# Fitting an antibody to a helix-turn-helix protein

A tryptophan, with its broad ring and single hydrogen-bond donor, sits on a helix of this target, a helix-turn-helix protein from Coriobacteriia. Around it lie arginines, polar side chains and small hydrophobic residues. The binder is an antibody Fv, followed here through a ranked series of variants. Every structure and effect described comes from computer prediction of the interface, not from measurement.

Target sequence: MNHADLIVARIERARQDRGISVAELARRMGVDRKRLWYVLNGQRSMRVDEFVRLCAVLNMGLGCFLTKEMATELAEARKRTVEEYGTGEPLAPLWFQ

Starting design: VH: QVQLQESGPGLVKPSETLSLTCTVSGFSIKGGQWHWVRQAPGKGLEWLGVINLISNEIYNTPFTSRLTISVDTSKNQFSLKLSSVTAADTAVYYCARMDPNEIDHWGQGTLVTVSS VL: EIVLTQSPDFQSVTPKEKVTITCRASQSIGSDLHWYQQKPDQSPKLLIKHASTLVSGIPSRFSGSGSGTDFTLTINSLEAEDAATYYCQQSHIVPHTFGQGTKLEIK

Co-folded model of the target and the binder:
Amino acid sequence: MNHADLIVARIERARQDRGISVAELARRMGVDRKRLWYVLNGQRSMRVDEFVRLCAVLNMGLGCFLTKEMATELAEARKRTVEEYGTGEPLAPLWFQ
Amino acid sequence: QVQLQESGPGLVKPSETLSLTCTVSGFSIKGGQWHWVRQAPGKGLEWLGVINLISNEIYNTPFTSRLTISVDTSKNQFSLKLSSVTAADTAVYYCARMDPNEIDHWGQGTLVTVSS
Amino acid sequence: EIVLTQSPDFQSVTPKEKVTITCRASQSIGSDLHWYQQKPDQSPKLLIKHASTLVSGIPSRFSGSGSGTDFTLTINSLEAEDAATYYCQQSHIVPHTFGQGTKLEIK
């Protein structure tokens, strides 16, 4: 099971469901439309900064990219982390540093 | 240089499954989007569906219950299976590549006749 | 789904004349509209991509225009080999769809 392919597939599904063209999505992201087409088709790797922009434009949270199995495993891992180390404080937002 | 060639039985009995394979040469099947389109005799083009290697298959609405499109990367091929066929499924079947966002290559087409 | 409606369905044309074929989309598709030519017993051939871009190797008598919902394919001086059926196709969203086709014949 390739999780990178799952991420791309779910982003493309969201684009299709919203009726947004690849051209318009590329414009909103400030990227080349041919590159975005190749990324969404699996021919080019998605960059981490492109992933963040896509999630922002499409209003998708990280939970959108988990299988049920992964969500269960991560919930257990988080539970064990809290039991051993306590709840960590979130990082301060970068924009006031 | 990019060539697509459809292959499979030209005659299929009603209620059985139509099965076709498109062999891609001159280009890796890992690239592009791979489409099936058909054309009934004397009629227009009808888009059936698309697949790529990330298994993002999408089928035209009338076919969602009967159509399966799949890829075999080791053979550089993609395939069509259409179940429960009737005479209405008699058509020339084309495989096609979309790259980047236009169909730029078509197979030769293969006539499949549904008849007893 | 996006319905593409072509006009006319059929046209008989004298060589050297200008031919205009229209394609109307049921909703805006930007410039994600492509034109194909299909001669009898042949596969379709891409002529115009993205509404107005002429594909390399296609004669300059072919041109395309439009955006949004209204698109036009023009053949400025029809030649005998242009007798064919012409289809518009949208790639804006899936399912991708084709117009019903326009058949051109030579008088």

Numbering runs sequentially along each chain and follows no antibody convention. Binder residues are marked heavy or light, and unmarked residues belong to the target.

## The heavy loops around W37 and N41

Heavy Q33, in CDR-H1, rests against W37 and N41. Imagine a binder that differs from the start only by heavy Q33→G. How would its affinity compare?

It is predicted to be far lower, and no reliable bound arrangement emerges. Glycine removes the side chain and loosens the backbone, either of which could explain the loss.

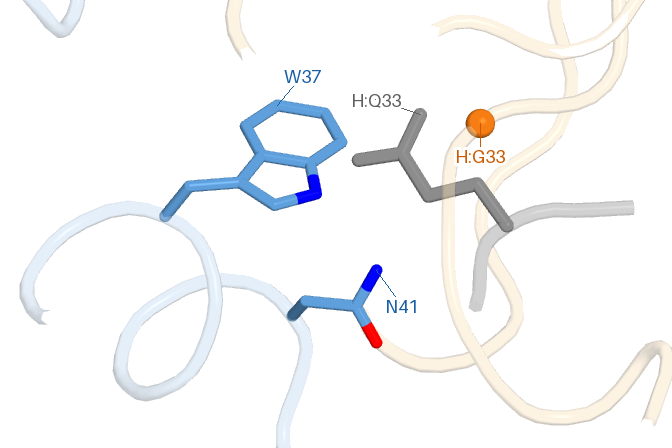
Heavy Q33→G beside W37 and N41, with the old side chain in gray, the new residue in orange and the target's residues in blue. Throughout, dashed lines are the polar contacts of just the one model drawn; the text counts only contacts that most of the models share.

Asparagine keeps the amide that heavy Q33 brings to W37 and N41. Would heavy Q33→N make the binder better?

Probably not; it looks far worse, and its placement on the target is uncertain. Asparagine is one carbon shorter, so reach seems to matter here.

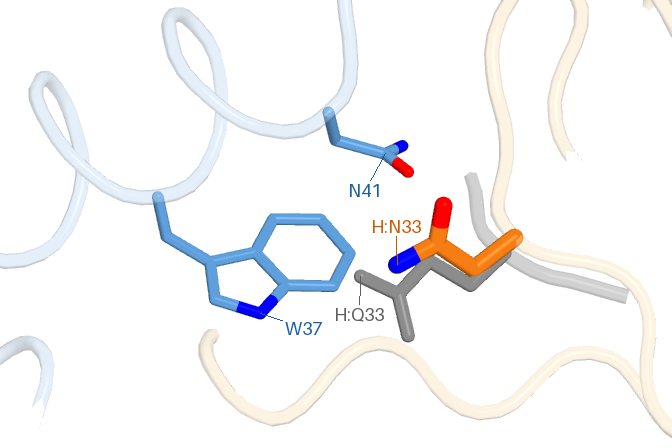
Heavy Q33→N near W37 and N41, overlaid on the earlier design's pose.

The backbone of heavy G32 hydrogen-bonds to N41, while heavy N101, in CDR-H3, lies against W37 and hydrogen-bonds to it. Consider heavy G32→A/N101→D. Does it raise, lower or preserve binding?

It sharply lowers predicted binding, leaving no dependable contacts to inspect. A methyl might distort CDR-H1, or a short acid might suit the tryptophan poorly, but this round cannot separate the two.

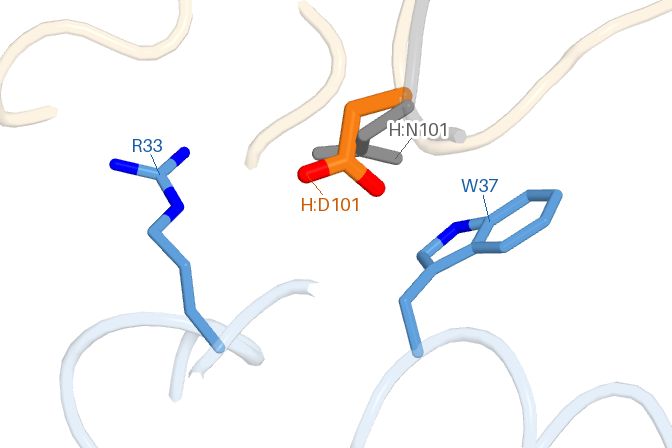
Heavy N101→D near R33 and W37, overlaid on the earlier design's pose.

## CDR-H2 along the first helix

Heavy G31 only grazes N41 and Q43, and heavy I58, in CDR-H2, makes no lasting contact. Is heavy G31→E/I58→F predicted to strengthen or weaken binding?

It is predicted to strengthen it, and both substitutions carry forward. Heavy F58 lies across E12, R13 and Q16, whereas heavy E31 merely brushes Q43. Heavy L53 now meets Q43 and heavy N56 meets A9, though heavy N52 loses its hydrogen bond to N41. An aromatic ring covering the stems of long polar side chains is a plausible benefit, but neither substitution is tested alone.

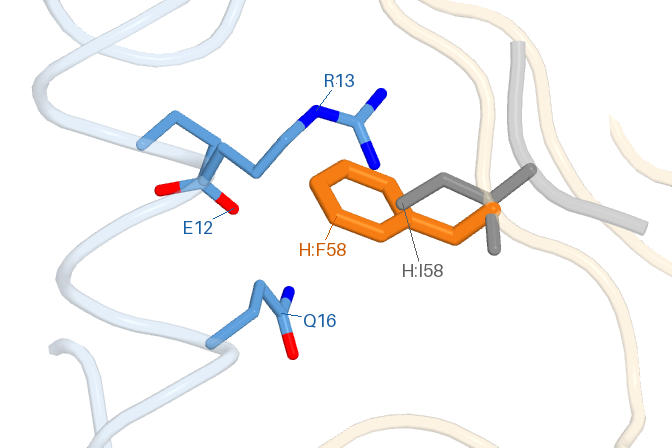
Heavy I58→F beside E12, R13 and Q16.

On that helix, heavy I54 nestles against D5, V8 and A9, while heavy F58 covers E12, R13 and Q16. How would affinity compare if the best design so far carried heavy I54→N/F58→N?

It is expected to be much lower, with no convincing fit to the target. Replacing two hydrophobic side chains with small amides probably strips away much of the packing along the helix.

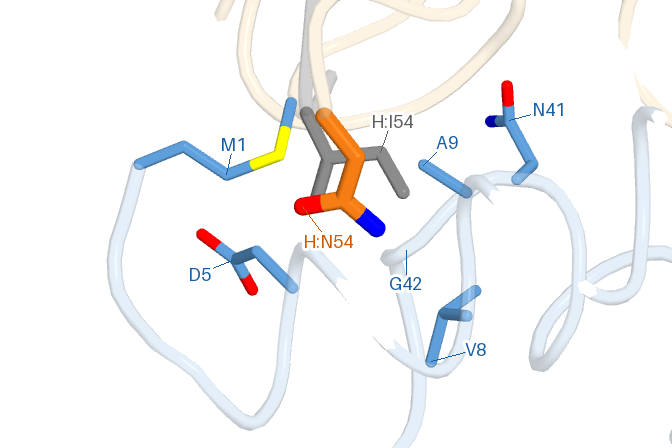
Heavy I54→N among M1, D5, V8, A9, N41 and G42, overlaid on the earlier design's pose.

## CDR-H3 and CDR-L1

Heavy N101 touches W37 and hydrogen-bonds to it. Would heavy N101→E make the binder better?

Probably, yes, and it joins the best design so far. The glutamate gives up the hydrogen bond but stays against W37 and forms a salt bridge with R33. Light D32 also pairs with R33, and heavy Q33 gains a hydrogen bond to N41. The likely advantage is an acid long enough to lie along the ring and reach the arginine.

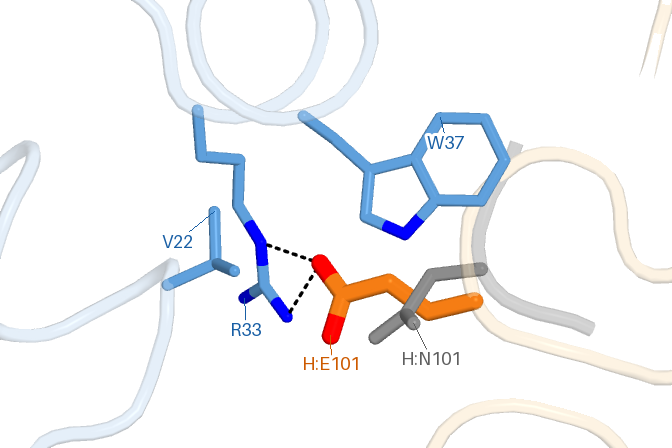
Heavy N101→E beside V22, R33 and W37.

Light D32, in CDR-L1, now pairs with R33, and heavy I54 still contacts D5, V8 and A9. Does heavy I54→L/light D32→K raise, lower or preserve binding?

It lowers predicted binding. Heavy L54 keeps the old contacts and adds N41 and G42, while light K32 puts a positive charge against R33. Heavy N56 meets E12 but loses a hydrogen bond to R13, and light V94 loses its backbone bond to Q16. Charge repulsion is a reasonable explanation, although the leucine may contribute.

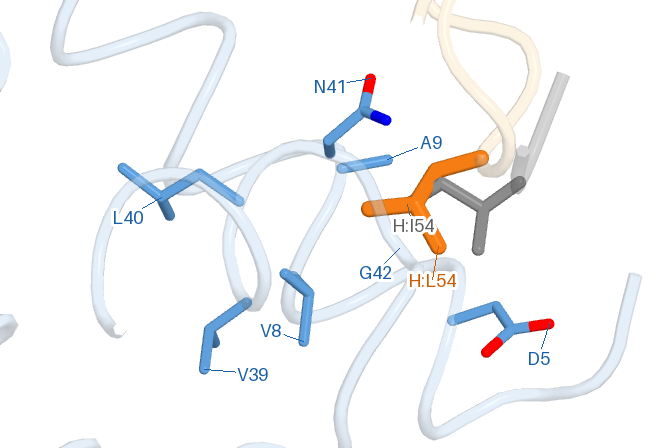
Heavy I54→L among D5, V8, A9 and V39 through G42.

Heavy G32 bonds to N41 through its backbone, and heavy E101 engages both R33 and W37. Is heavy G32→A/E101→G predicted to strengthen or weaken binding?

It is predicted to weaken it greatly. Heavy A32 only skims Q43, and heavy G101 hardly reaches W37. Heavy E31 gains a backbone bond to Q43, but hydrogen bonds to L40, A9 and W37 disappear. Losing the salt bridge probably hurts, and the alanine, present in two poor variants, is also suspect.

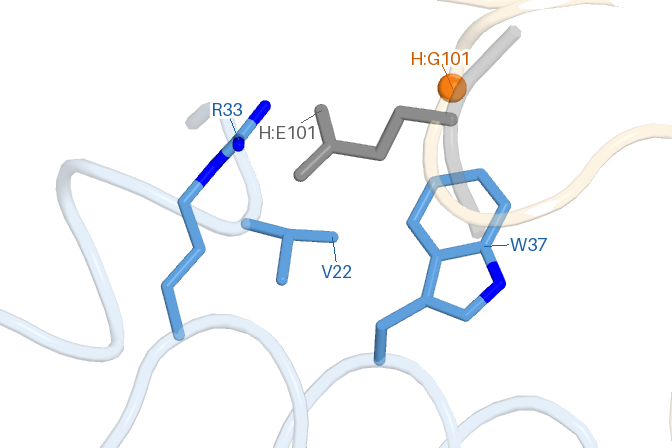
Heavy E101→G beside V22, R33 and W37.

## Around R13

Heavy E57, in CDR-H2, hydrogen-bonds to R13 through its backbone. Imagine changing only heavy E57→T. How would affinity compare?

Predicted affinity is roughly unchanged, so the glutamate stays. Threonine makes the same backbone bond, which suggests that the side chain contributes little.

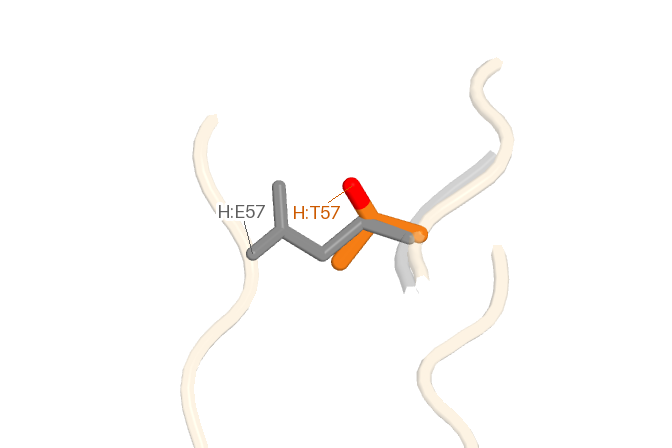
Heavy E57→T, with no target residue near enough to be drawn.

Heavy F58 covers E12, R13 and Q16, and light H92, in CDR-L3, leans on S21. Would heavy F58→R/light H92→E make the binder better?

Probably not; it looks far worse. Heavy R58 pairs with D17 and hydrogen-bonds to Q16, but sits close to the positive R13. Light E92 keeps S21, pairs with R33 and bonds to R15 through its backbone. Elsewhere, hydrogen bonds from heavy N52, heavy L53 and light V94 vanish. Repulsion and these losses may outweigh the new salt bridges.

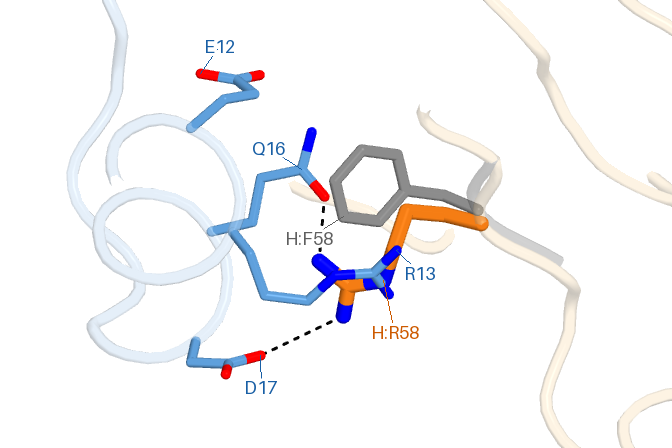
Heavy F58→R beside E12, R13, Q16 and D17.

## From R33 to Q43

Heavy E31 brushes Q43, while heavy Q33 lies against W37 and N41 and hydrogen-bonds to the latter. Consider heavy E31→D/Q33→D. Does it raise, lower or preserve binding?

It lowers computed binding steeply, and no trustworthy complex emerges. As with glycine and asparagine, a shorter residue at heavy 33 may fail to reach its partners.

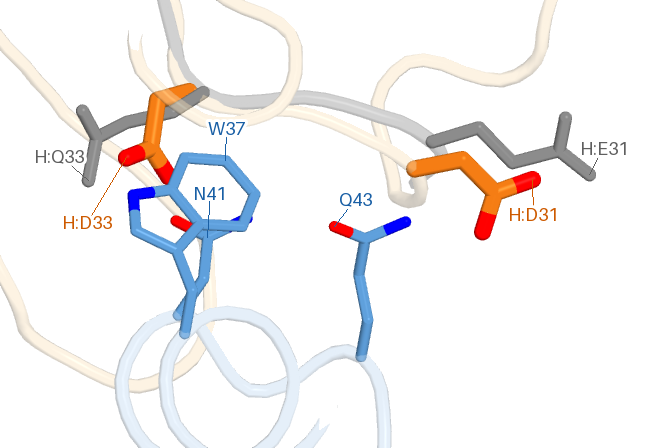
Heavy E31→D/Q33→D near W37, N41 and Q43, overlaid on the earlier design's pose.

Heavy E31 lies at the fringe by Q43, whereas heavy E101 rests on W37 and pairs with R33. Is heavy E31→M/E101→K predicted to strengthen or weaken binding?

It is predicted to weaken it severely, leaving the binder's position unresolved. A lysine facing R33 would turn attraction into repulsion, a likely cause, though the methionine's share is unknown.

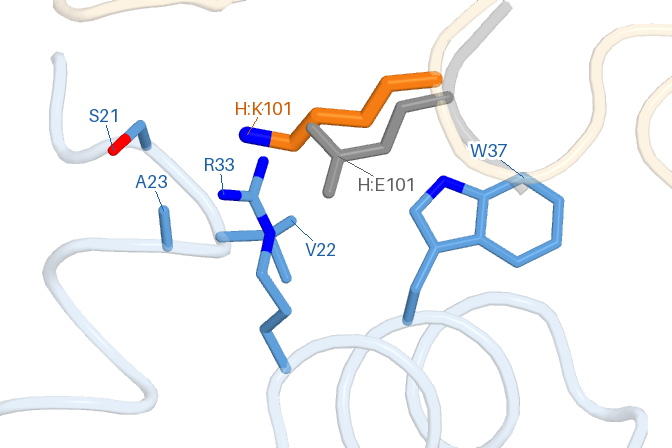
Heavy E101→K near S21, V22, A23, R33 and W37, overlaid on the earlier design's pose.

Heavy N52, in CDR-H2, touches N41 and hydrogen-bonds to the backbone of L40, while light H92 contacts S21. With heavy N52→L/light H92→N, how would affinity compare?

It is predicted to be lower. Heavy L52 still touches N41, but its side chain cannot hydrogen-bond, and the backbone bond between heavy L53 and N41 also goes. Light N92 makes only glancing contact with R15 and S21. Either site could account for the decline.

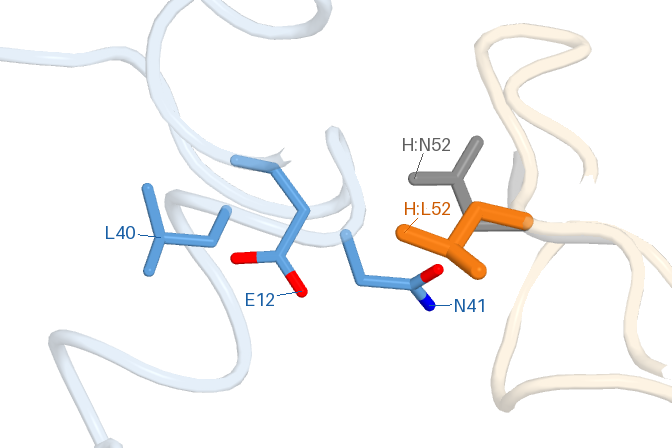
Heavy N52→L beside E12, L40 and N41.

In CDR-H3, heavy D99 touches and hydrogen-bonds to Y38. Heavy P100 fits against K34 and W37, with a backbone bond to the tryptophan. Would heavy D99→M/P100→Y improve the binder?

Probably not; it looks much worse. Heavy M99 meets W37, and heavy Y100 contacts K34, W37 and Y38, taking over the hydrogen bond to Y38. Yet CDR-H2 loses bonds to the backbones of A9, L40 and N41, even as heavy E31 and heavy N52 gain others. The added bulk may shift the neighboring loops.

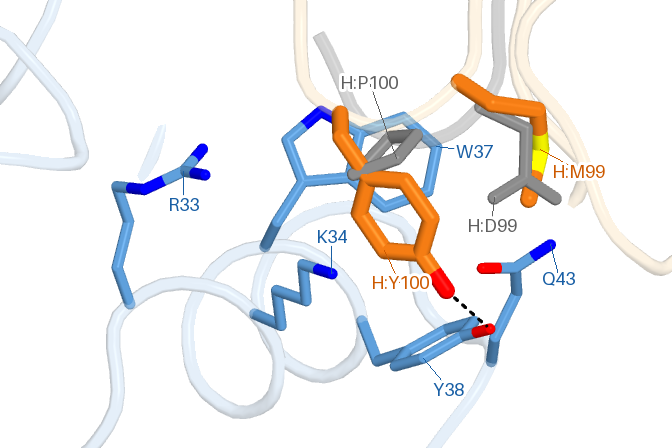
Heavy D99→M/P100→Y among R33, K34, W37, Y38 and Q43.

Heavy E31 has only its faint contact with Q43. Does heavy E31→D alone raise, lower or preserve binding?

It roughly preserves predicted binding, and the best design so far stands. Aspartate grazes Q43 just as glutamate does. This points to heavy Q33→D as the damaging half of the earlier pair.

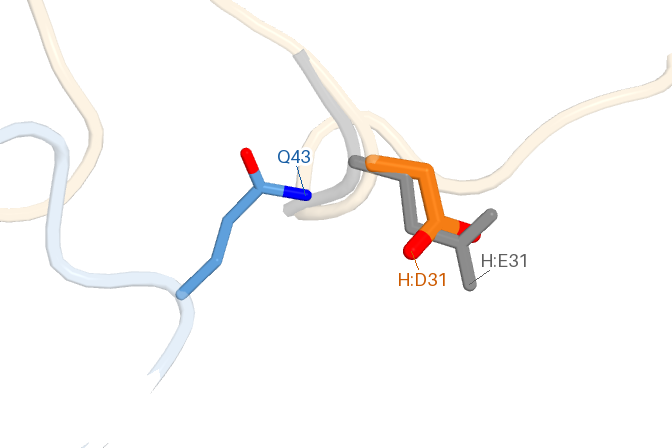
Heavy E31→D beside Q43.

Heavy L53 lies against N41, G42 and Q43 and shares a backbone-to-backbone hydrogen bond with N41. The backbone of heavy E57 bonds to R13. Is heavy L53→A/E57→T predicted to strengthen or weaken binding?

It is predicted to strengthen it, and both substitutions are kept. Both backbone bonds survive, and heavy A53 now packs only against G42. Heavy I54 also reaches G42, and heavy G32 gains a backbone bond to Q43. However, heavy Q33 and heavy N52 lose hydrogen bonds, and heavy M98 leaves W37. Since threonine alone changes little, alanine probably supplies the gain. It may let the loops settle closer, though these mixed contact changes do not establish why.

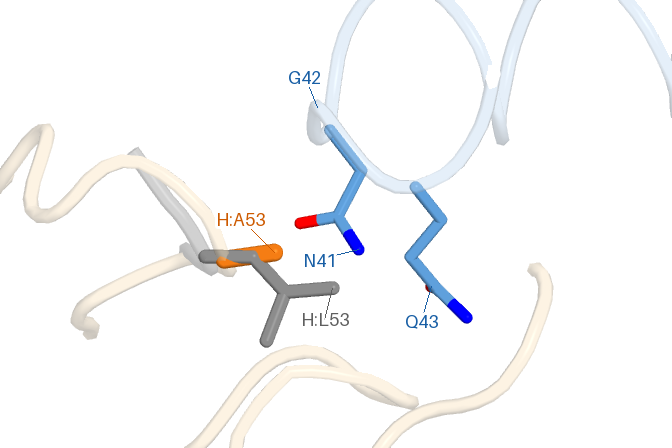
Heavy L53→A beside N41, G42 and Q43.

## The whole interface

The best design overall carries heavy G31→E/L53→A/E57→T/I58→F/N101→E. It ranks far above the start, and its interface is predicted with confidence.

Final design: VH: QVQLQESGPGLVKPSETLSLTCTVSGFSIKEGQWHWVRQAPGKGLEWLGVINAISNTFYNTPFTSRLTISVDTSKNQFSLKLSSVTAADTAVYYCARMDPEEIDHWGQGTLVTVSS VL: EIVLTQSPDFQSVTPKEKVTITCRASQSIGSDLHWYQQKPDQSPKLLIKHASTLVSGIPSRFSGSGSGTDFTLTINSLEAEDAATYYCQQSHIVPHTFGQGTKLEIK

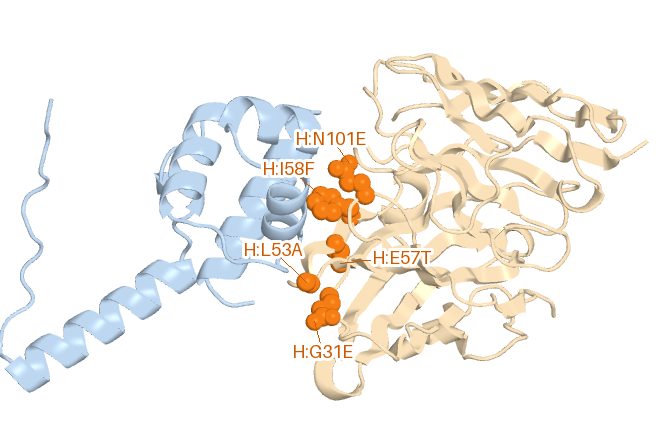
The final complex, with the target in pale blue, the binder in pale orange and side chains that differ from the start as orange spheres.

Around W37, Y38 and N41, the predictions favor glutamine at heavy 33, alongside heavy G32, heavy D99 and heavy P100. Facing R33 they favor acids, with glutamate at heavy 101 and aspartate at light 32. Along the first helix they favor hydrophobic heavy I54 and aromatic heavy F58, and near N41 and G42, polar heavy N52 beside small heavy A53. CDR-L3 adds contacts with Q16, G19 and S21.

The evidence is most direct for heavy 33 and heavy 101, since most other preferences rest on paired substitutions. Heavy 31 accepts either acid, and heavy 57 accepts glutamate or threonine. The predictions argue against shortening heavy 33, placing positive charges beside R13 or R33, exchanging the hydrophobic helix contacts for small amides, and adding bulk at heavy 99 and heavy 100 together.